# Mutating a minibinder against a NIPSNAP domain-containing protein

The target is a NIPSNAP domain-containing protein from Mycobacteriaceae.

Target sequence: MTVVSFVLLRPKPGTNWDAIQKHIKKGCDLARKHGAENVTTLWNVAGGPATGTLAVLSSTADWTSYGKVQESMMADADMQALMSDPKSPIASWETYLSQTIPDI

Starting binder: SEFEARLERIRESMRRAVEAVREEARAKGLPGELVEVLRRALRMYLMGLPQTPETFRLMREKMREAKASAAEVEEARRLFVRYARLVLEHNAQ

Structure prediction before any mutation:
């Protein structure tokens, strides 16, 4: 069993690709710093309403590890600054949390 | 269906956790404004509601206005993590 986090990110209209990539890279580096595994960035190229959005996929071994990663990220000043930046190229984000279904 | 029944149990569990974290925070004597920030943060997290830099900034401002000590803020963070974890583990069953 593995816990999977999927963070869907909607860019601000008119924001350039380089600004978006730099912002998301900082978030990914912070997630890795605090113990998230398999951190992968996605561009959603098809998917109805999700088409054109970005996503960060990451994992932890269990819900306890997820909780520890989340607690340390919430306390990290660089993460707080990133999430509250009024010049952020990201208009909004939302998180979907799942666990793997064994043997399917 | 069994899937729909499971979804309803998940939704009920999330509502109960949001109320329970409020009750425990009050019982621990946390300032009222900090309790409401905690409750709102947990609700937004569990419901998967979109967040923005502005909403995150406003919540930080409300925490500052609560004039909570560093120890009280740390206790609120521990409550958030514990309740979120317990609900997610329950929902995963």
């Amino acid at each position: 069993m593995t816990v999977v986090s999927f963070v869907l990110l909607r860019p601000k209209p008119g924001t350039n690709w380089d600004a978006i990539q730099k912002h998301i890279k900082k978030g990914c580096d912070l997630a890795r710093k605090h113990g998230a595994e398999n951190v992968t960035t996605l561009w959603n190229v098809a998917g109805g309403p999700a088409t054109g959005t970005l996503a960060v996929l990451s994992s932890t071994a269990d819900w306890t590890s997820y909780g520890k990663v989340q607690e340390s990220m919430m306390a990290d000043a660089d993460m707080q600054a990133l999430m509250s930046d009024p010049k952020s190229p990201i208009a909004s984000w939302e998180t979907y949390l799942s666990q793997t279904i064994p043997d399917i | 269906s069994e899937f729909e029944a499971r979804l309803e149990r998940i939704r009920e569990s999330m509502r109960r956790a949001v109320e329970a974290v409020r009750e425990e925070a009050r019982a621990k004597g946390l300032p009222g404004e900090l309790v409401e920030v905690l409750r709102r943060a947990l609700r937004m997290y569990l419901m998967g509601l979109p967040q923005t830099p502005e909403t995150f900034r406003l919540m930080r401002e409300k925490m500052r206005e609560a004039k909570a000590s560093a120890a009280e803020v740390e206790e609120a963070r521990r409550l958030f993590v514990r309740y979120a974890r317990l609900v997610l583990e329950h929902n995963a069953q």

Every structure and every effect on binding here is a computational prediction, not a measurement.

## 1. A92→F

A92→F appears to impair predicted binding. Binder A92, near the end of helix 4, rests against target W63 and hydrogen-bonds through its backbone to target Q99. The mutant cannot be placed reliably on the target, so its contacts are unknown, but a phenyl ring may be too much where a methyl group fits. Alanine stays.

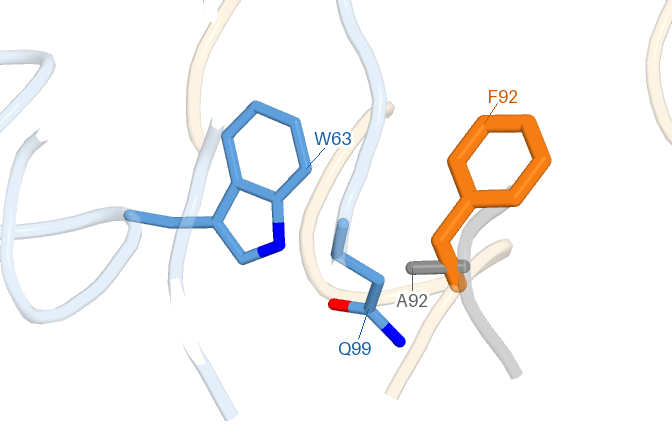
A92→F overlaid on the earlier pose, with the old side chain gray, the new one orange, and target W63 and Q99 blue. Each close-up shows one of several predicted models, with close polar atoms joined by dashes; the text goes by what most predictions agree on, which may be fewer bonds.

## 2. R77→E

Against the best design so far, R77→E is predicted to bind worse. Binder R77, on helix 4, lies against target A75; with glutamate there is no dependable model of the complex. The mutation shortens the side chain and reverses its charge, which could be unwelcome near target E71. Arginine stays.

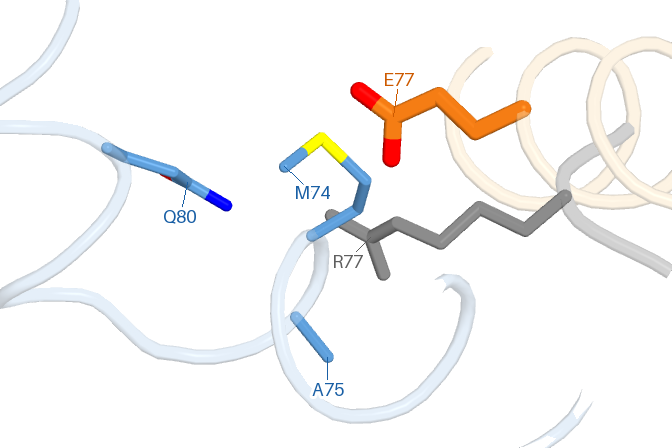
R77→E with target M74, A75 and Q80.

## 3. Y45→H

With Y45→H in place, the binder is predicted to far outperform the best design so far. Binder Y45, on helix 2, hydrogen-bonds to target Y66 and leans on target Y66 and L97. Histidine gives up that packing, keeps the hydrogen bond and adds one to target Q70. Elsewhere, the backbone bond from binder A92 to target Q99 disappears.

A smaller ring with two nitrogens available for hydrogen bonding plausibly suits this partly polar spot better. H45 is carried forward.

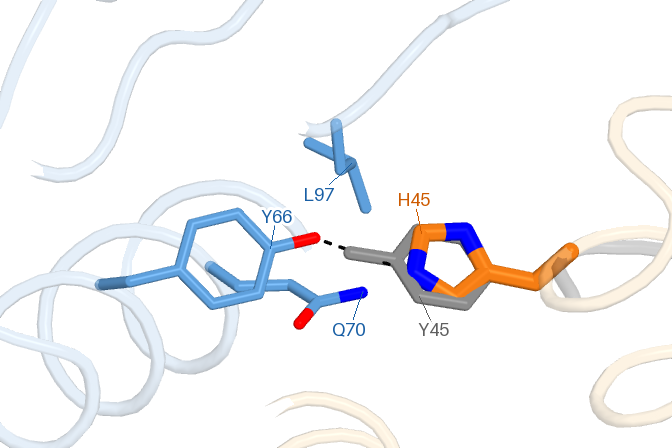
Y45→H with target Y66, Q70 and L97.

## 4. A92→Q

A92→Q appears to impair computed binding severely. Alanine touches target W63 and Q99. Glutamine hydrogen-bonds to W63, stays against Q99 and recovers the backbone bond to it, while binder H45 picks up target L97.

These added contacts do not explain the loss. Since phenylalanine also fares badly, the position may simply need a small residue. Alanine is retained.

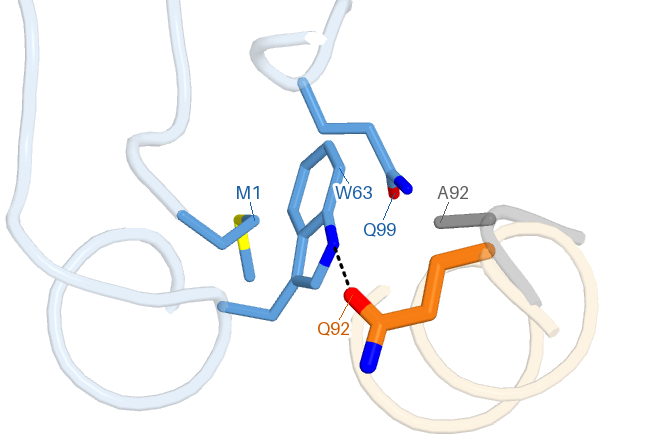
A92→Q with target M1, W63 and Q99.

## 5. L49→E

Compared with the best design so far, L49→E gives worse predicted binding. Binder L49 sits in the loop between helices 2 and 3 and only grazes target W93 and E94, as does the glutamate. With the contacts unchanged, repulsion from target E94 is one possible cause, since charges act at a distance. Leucine stays.

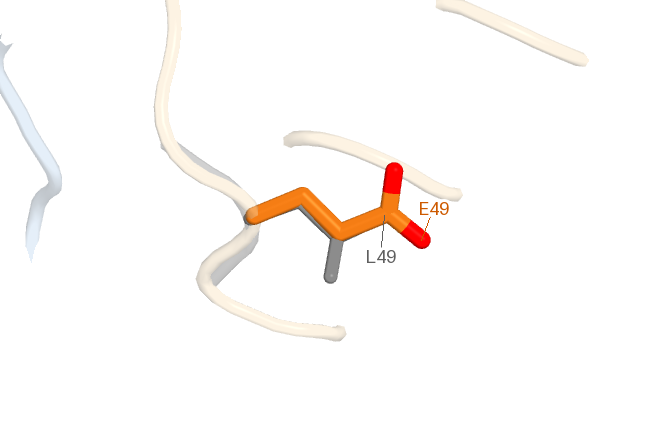
L49→E, with no target residue near enough to draw.

## 6. P53→I

With P53→I in place, the binder is expected to fall far short of the best design so far. Binder P53, at the start of helix 3, nestles against target S84 and W93. The mutant has no trustworthy bound arrangement. Proline often helps start a helix, and a branched isoleucine may disturb both the local backbone and the fit against the tryptophan. Proline stays.

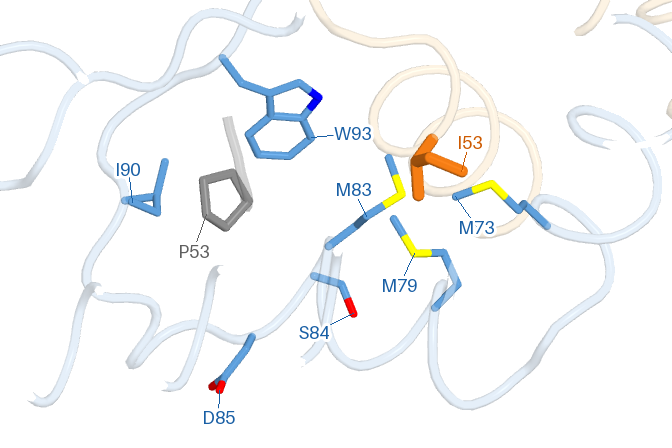
P53→I overlaid on the earlier pose, with target residues including M83, S84 and W93.

## 7. Q51→M

Q51→M appears to improve predicted binding. This binder loop residue makes a backbone-to-backbone hydrogen bond with W93, on a target strand, and also lies against it. Methionine preserves both interactions. Elsewhere, binder H45 gains contact with target L97 and binder R85 with target Y66, while binder P53 loses target S84.

A flexible nonpolar chain probably suits the tryptophan better than an amide does, though the other shifts may contribute. M51 is carried forward with H45.

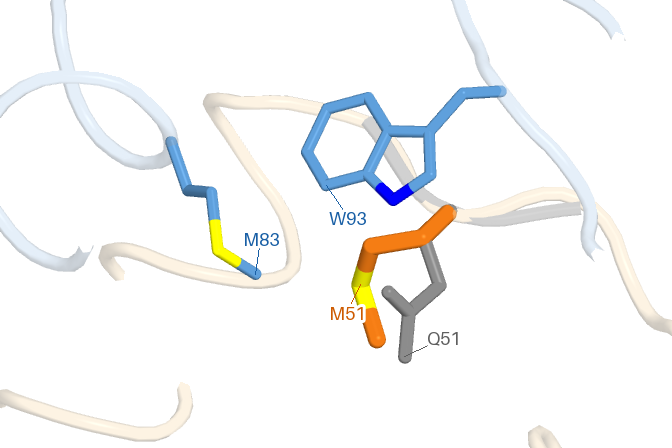
Q51→M with target M83 and W93.

## 8. L49→E

Set against the best design so far, which now carries M51, L49→E is predicted to be far worse. Leucine's faint contact with target W93 and E94 vanishes. Binder R77 and F80 both let go of target M74, and binder H45 trades packing against target L97 for Q70. Binder P53 gains target S84, and binder F56 gains target M74.

This suggests that a charge at the rim can shift the packing across the interface. Leucine again stays.

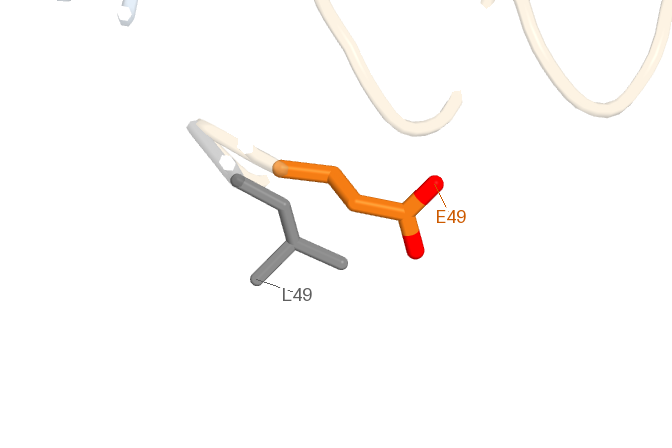
L49→E, with no target residue in drawing range.

## 9. R77→Y

With R77→Y in place, the binder is predicted to underperform the best design so far by a wide margin. Binder R77 now stretches along target E71, M74 and A75, whereas the mutant's placement is too uncertain to read. A rigid, neutral ring presumably cannot replace a flexible chain that follows the target helix and brings positive charge near E71. Arginine is retained.

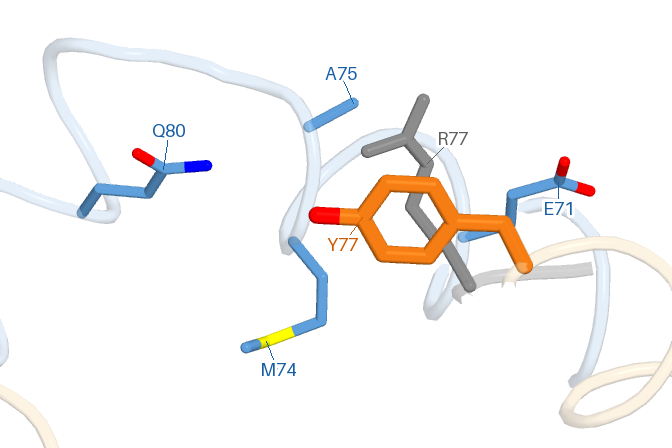
R77→Y with target E71, M74, A75 and Q80.

## 10. L58→E, R60→Q and E75→L

Together, L58→E, R60→Q and E75→L appear to improve modelled binding. Binder positions 58, on helix 3, and 75, on helix 4, make no lasting contact with the target before or after. Binder R60, on helix 3, hydrogen-bonds to target S84, while glutamine merely brushes target Q80 and S84.

The contacts do not account for the gain, and no single mutation can be credited. All three are carried forward.

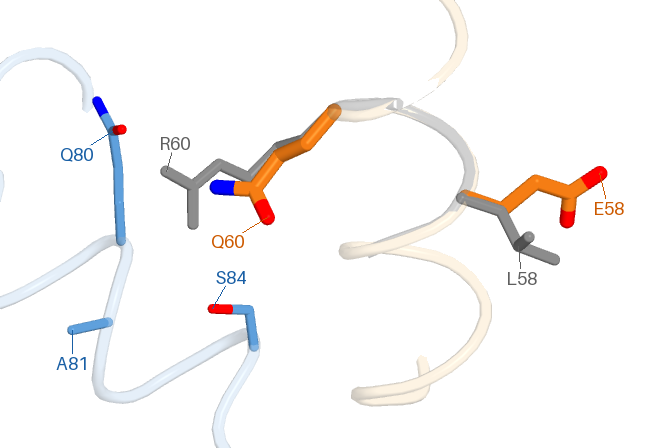
R60→Q and L58→E with target Q80, A81 and S84.

## 11. H45→M, M51→H and R77→Y

Relative to the best design so far, the mutant with H45→M, M51→H and R77→Y is computed to bind far worse. Binder M45 loses the hydrogen bond to target Y66 and hardly reaches target L97. Binder H51 keeps both interactions with target W93. Binder Y77 touches target M74 and hydrogen-bonds to its backbone, but gives up target E71 and A75.

Among other shifts, binder Q60 gains hydrogen bonds to target Q80, while binder F80 loses target M74. R77→Y is a likely contributor, given its effect alone, but the shares cannot be separated. None of the three is kept.

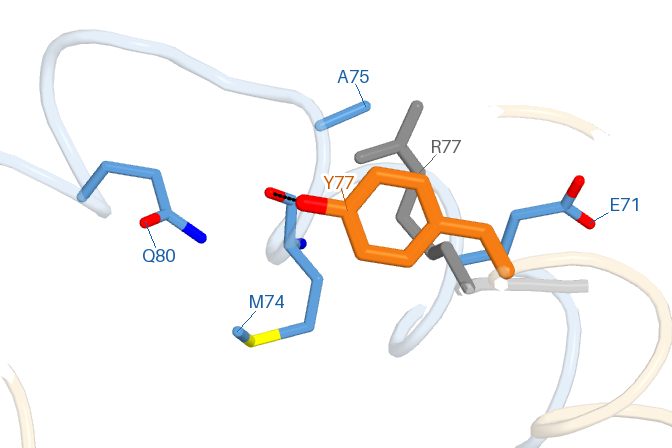
R77→Y with target E71, M74, A75 and Q80.

## 12. P53→N, F56→T and R85→Q

With P53→N, F56→T and R85→Q in place, the binder is predicted to trail the best design so far badly. Beforehand, binder P53 meets target W93, binder F56 covers target Q80, M83 and S84, and binder R85 lies against target W63 and Y66. No reliable complex emerges for the mutant. Neutral polar side chains probably cover these largely nonpolar surfaces poorly, though no one mutation can be blamed. All are dropped.

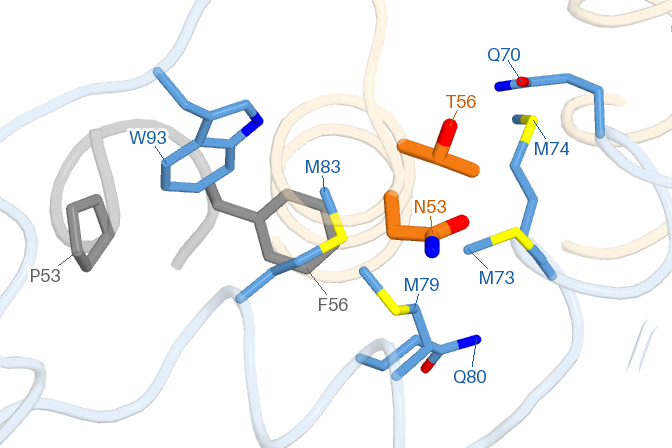
P53→N and F56→T overlaid on the earlier pose, with target residues including Q80, M83 and W93.

## 13. H45→Y, L49→E and M51→Q

H45→Y, L49→E and M51→Q together appear to impair predicted binding greatly. Binder Y45 keeps the hydrogen bond to target Y66 and adds packing against it, while binder positions 49 and 51 keep their contacts. Binder R77 loses target M74 and A75, and binder V81 loses target Q70. Hydrogen bonds form from binder Q60 to target Q80 and from the binder A92 backbone to target Q99.

The result fits the single mutants, since it undoes two favorable mutations and adds an unfavorable one. Nothing is carried forward.

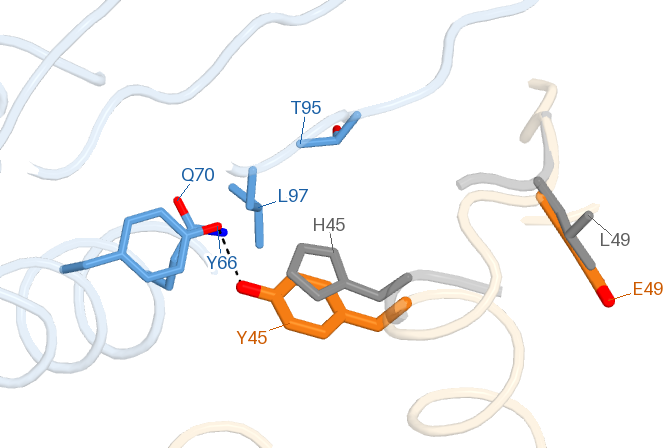
H45→Y and L49→E with target Y66, Q70, T95 and L97.

## 14. E54→D, F80→W and L88→E

Beside the best design so far, the mutant with E54→D, F80→W and L88→E has far worse predicted binding. Binder position 54, on helix 3, has no persistent target partner either way. On helix 4, binder F80 touches target Q70 and M74, but tryptophan keeps only Q70.

Binder L88 sits among target W63, Y66 and L97. Glutamate retains W63 and hydrogen-bonds to target T64, but leaves the other two and approaches the like-charged target D62. Putting a charge on this hydrophobic patch looks costly, although that mutation is not tested alone. The mutant is set aside.

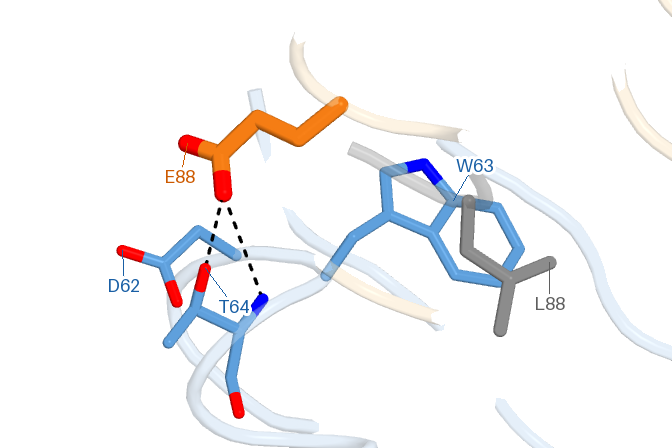
L88→E with target D62, W63 and T64, the earlier binder overlaid on the new pose.

## 15. R26→L

With R26→L in place, the binder is predicted to roughly match the best design so far. Binder position 26 is on helix 1, and neither side chain engages the target, which probably explains the indifference. Arginine stays.

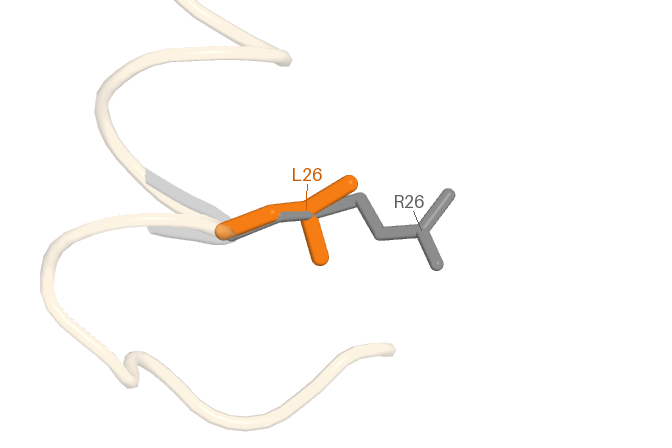
R26→L, with no target residue close enough to show.

## 16. R85→A

R85→A appears to weaken computed binding. Binder R85, on helix 4, lies against target W63 and Y66, whereas alanine only skims W63. Arginine's long chain and flat, positive tip are good partners for aromatic rings, so the lost coverage is the likely cost. Arginine is retained.

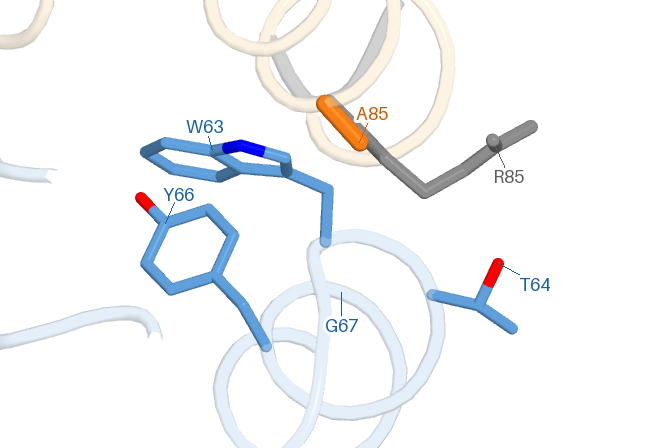
R85→A with target W63, T64, Y66 and G67.

## The final design and what the target wants

The best design overall is mutant 10, which carries Y45→H, Q51→M, L58→E, R60→Q and E75→L. It is predicted to bind far better than the starting binder, and its interface is modelled with confidence.

Final binder: SEFEARLERIRESMRRAVEAVREEARAKGLPGELVEVLRRALRMHLMGLPMTPETFREMQEKMREAKASAAEVELARRLFVRYARLVLEHNAQ

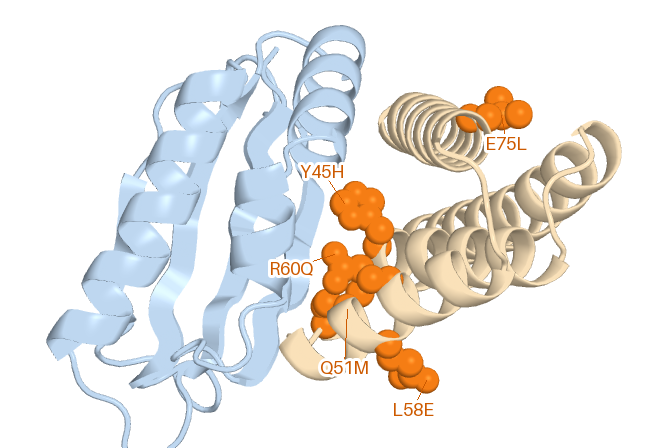
The final complex, with the target pale blue, the binder pale orange and side chains that differ from the start as orange spheres.

Around target W63, Y66 and L97, the predictions favor a compact hydrogen-bonding ring at binder position 45, histidine over tyrosine. They also favor a long arginine at 85 and a small alanine at 92, and probably a hydrophobic residue such as leucine at 88.

At target W93, they favor methionine at binder position 51, with its backbone hydrogen bond intact, and proline at 53. Along target Q70 to A75, binder position 77 does better as a flexible, positive arginine than as glutamate or tyrosine. Binder F80 and V81 add nonpolar packing there, as binder F56 does at target M83, though no single mutant tests them.

The predictions argue against acidic residues at binder positions 49 and 77, and probably 88, all of which lie near acidic target residues. They also disfavor enlarging A92, trimming R85 or replacing P53. Extra hydrogen bonds are a poor guide by themselves, since several mutants gain them and are still predicted to bind far worse.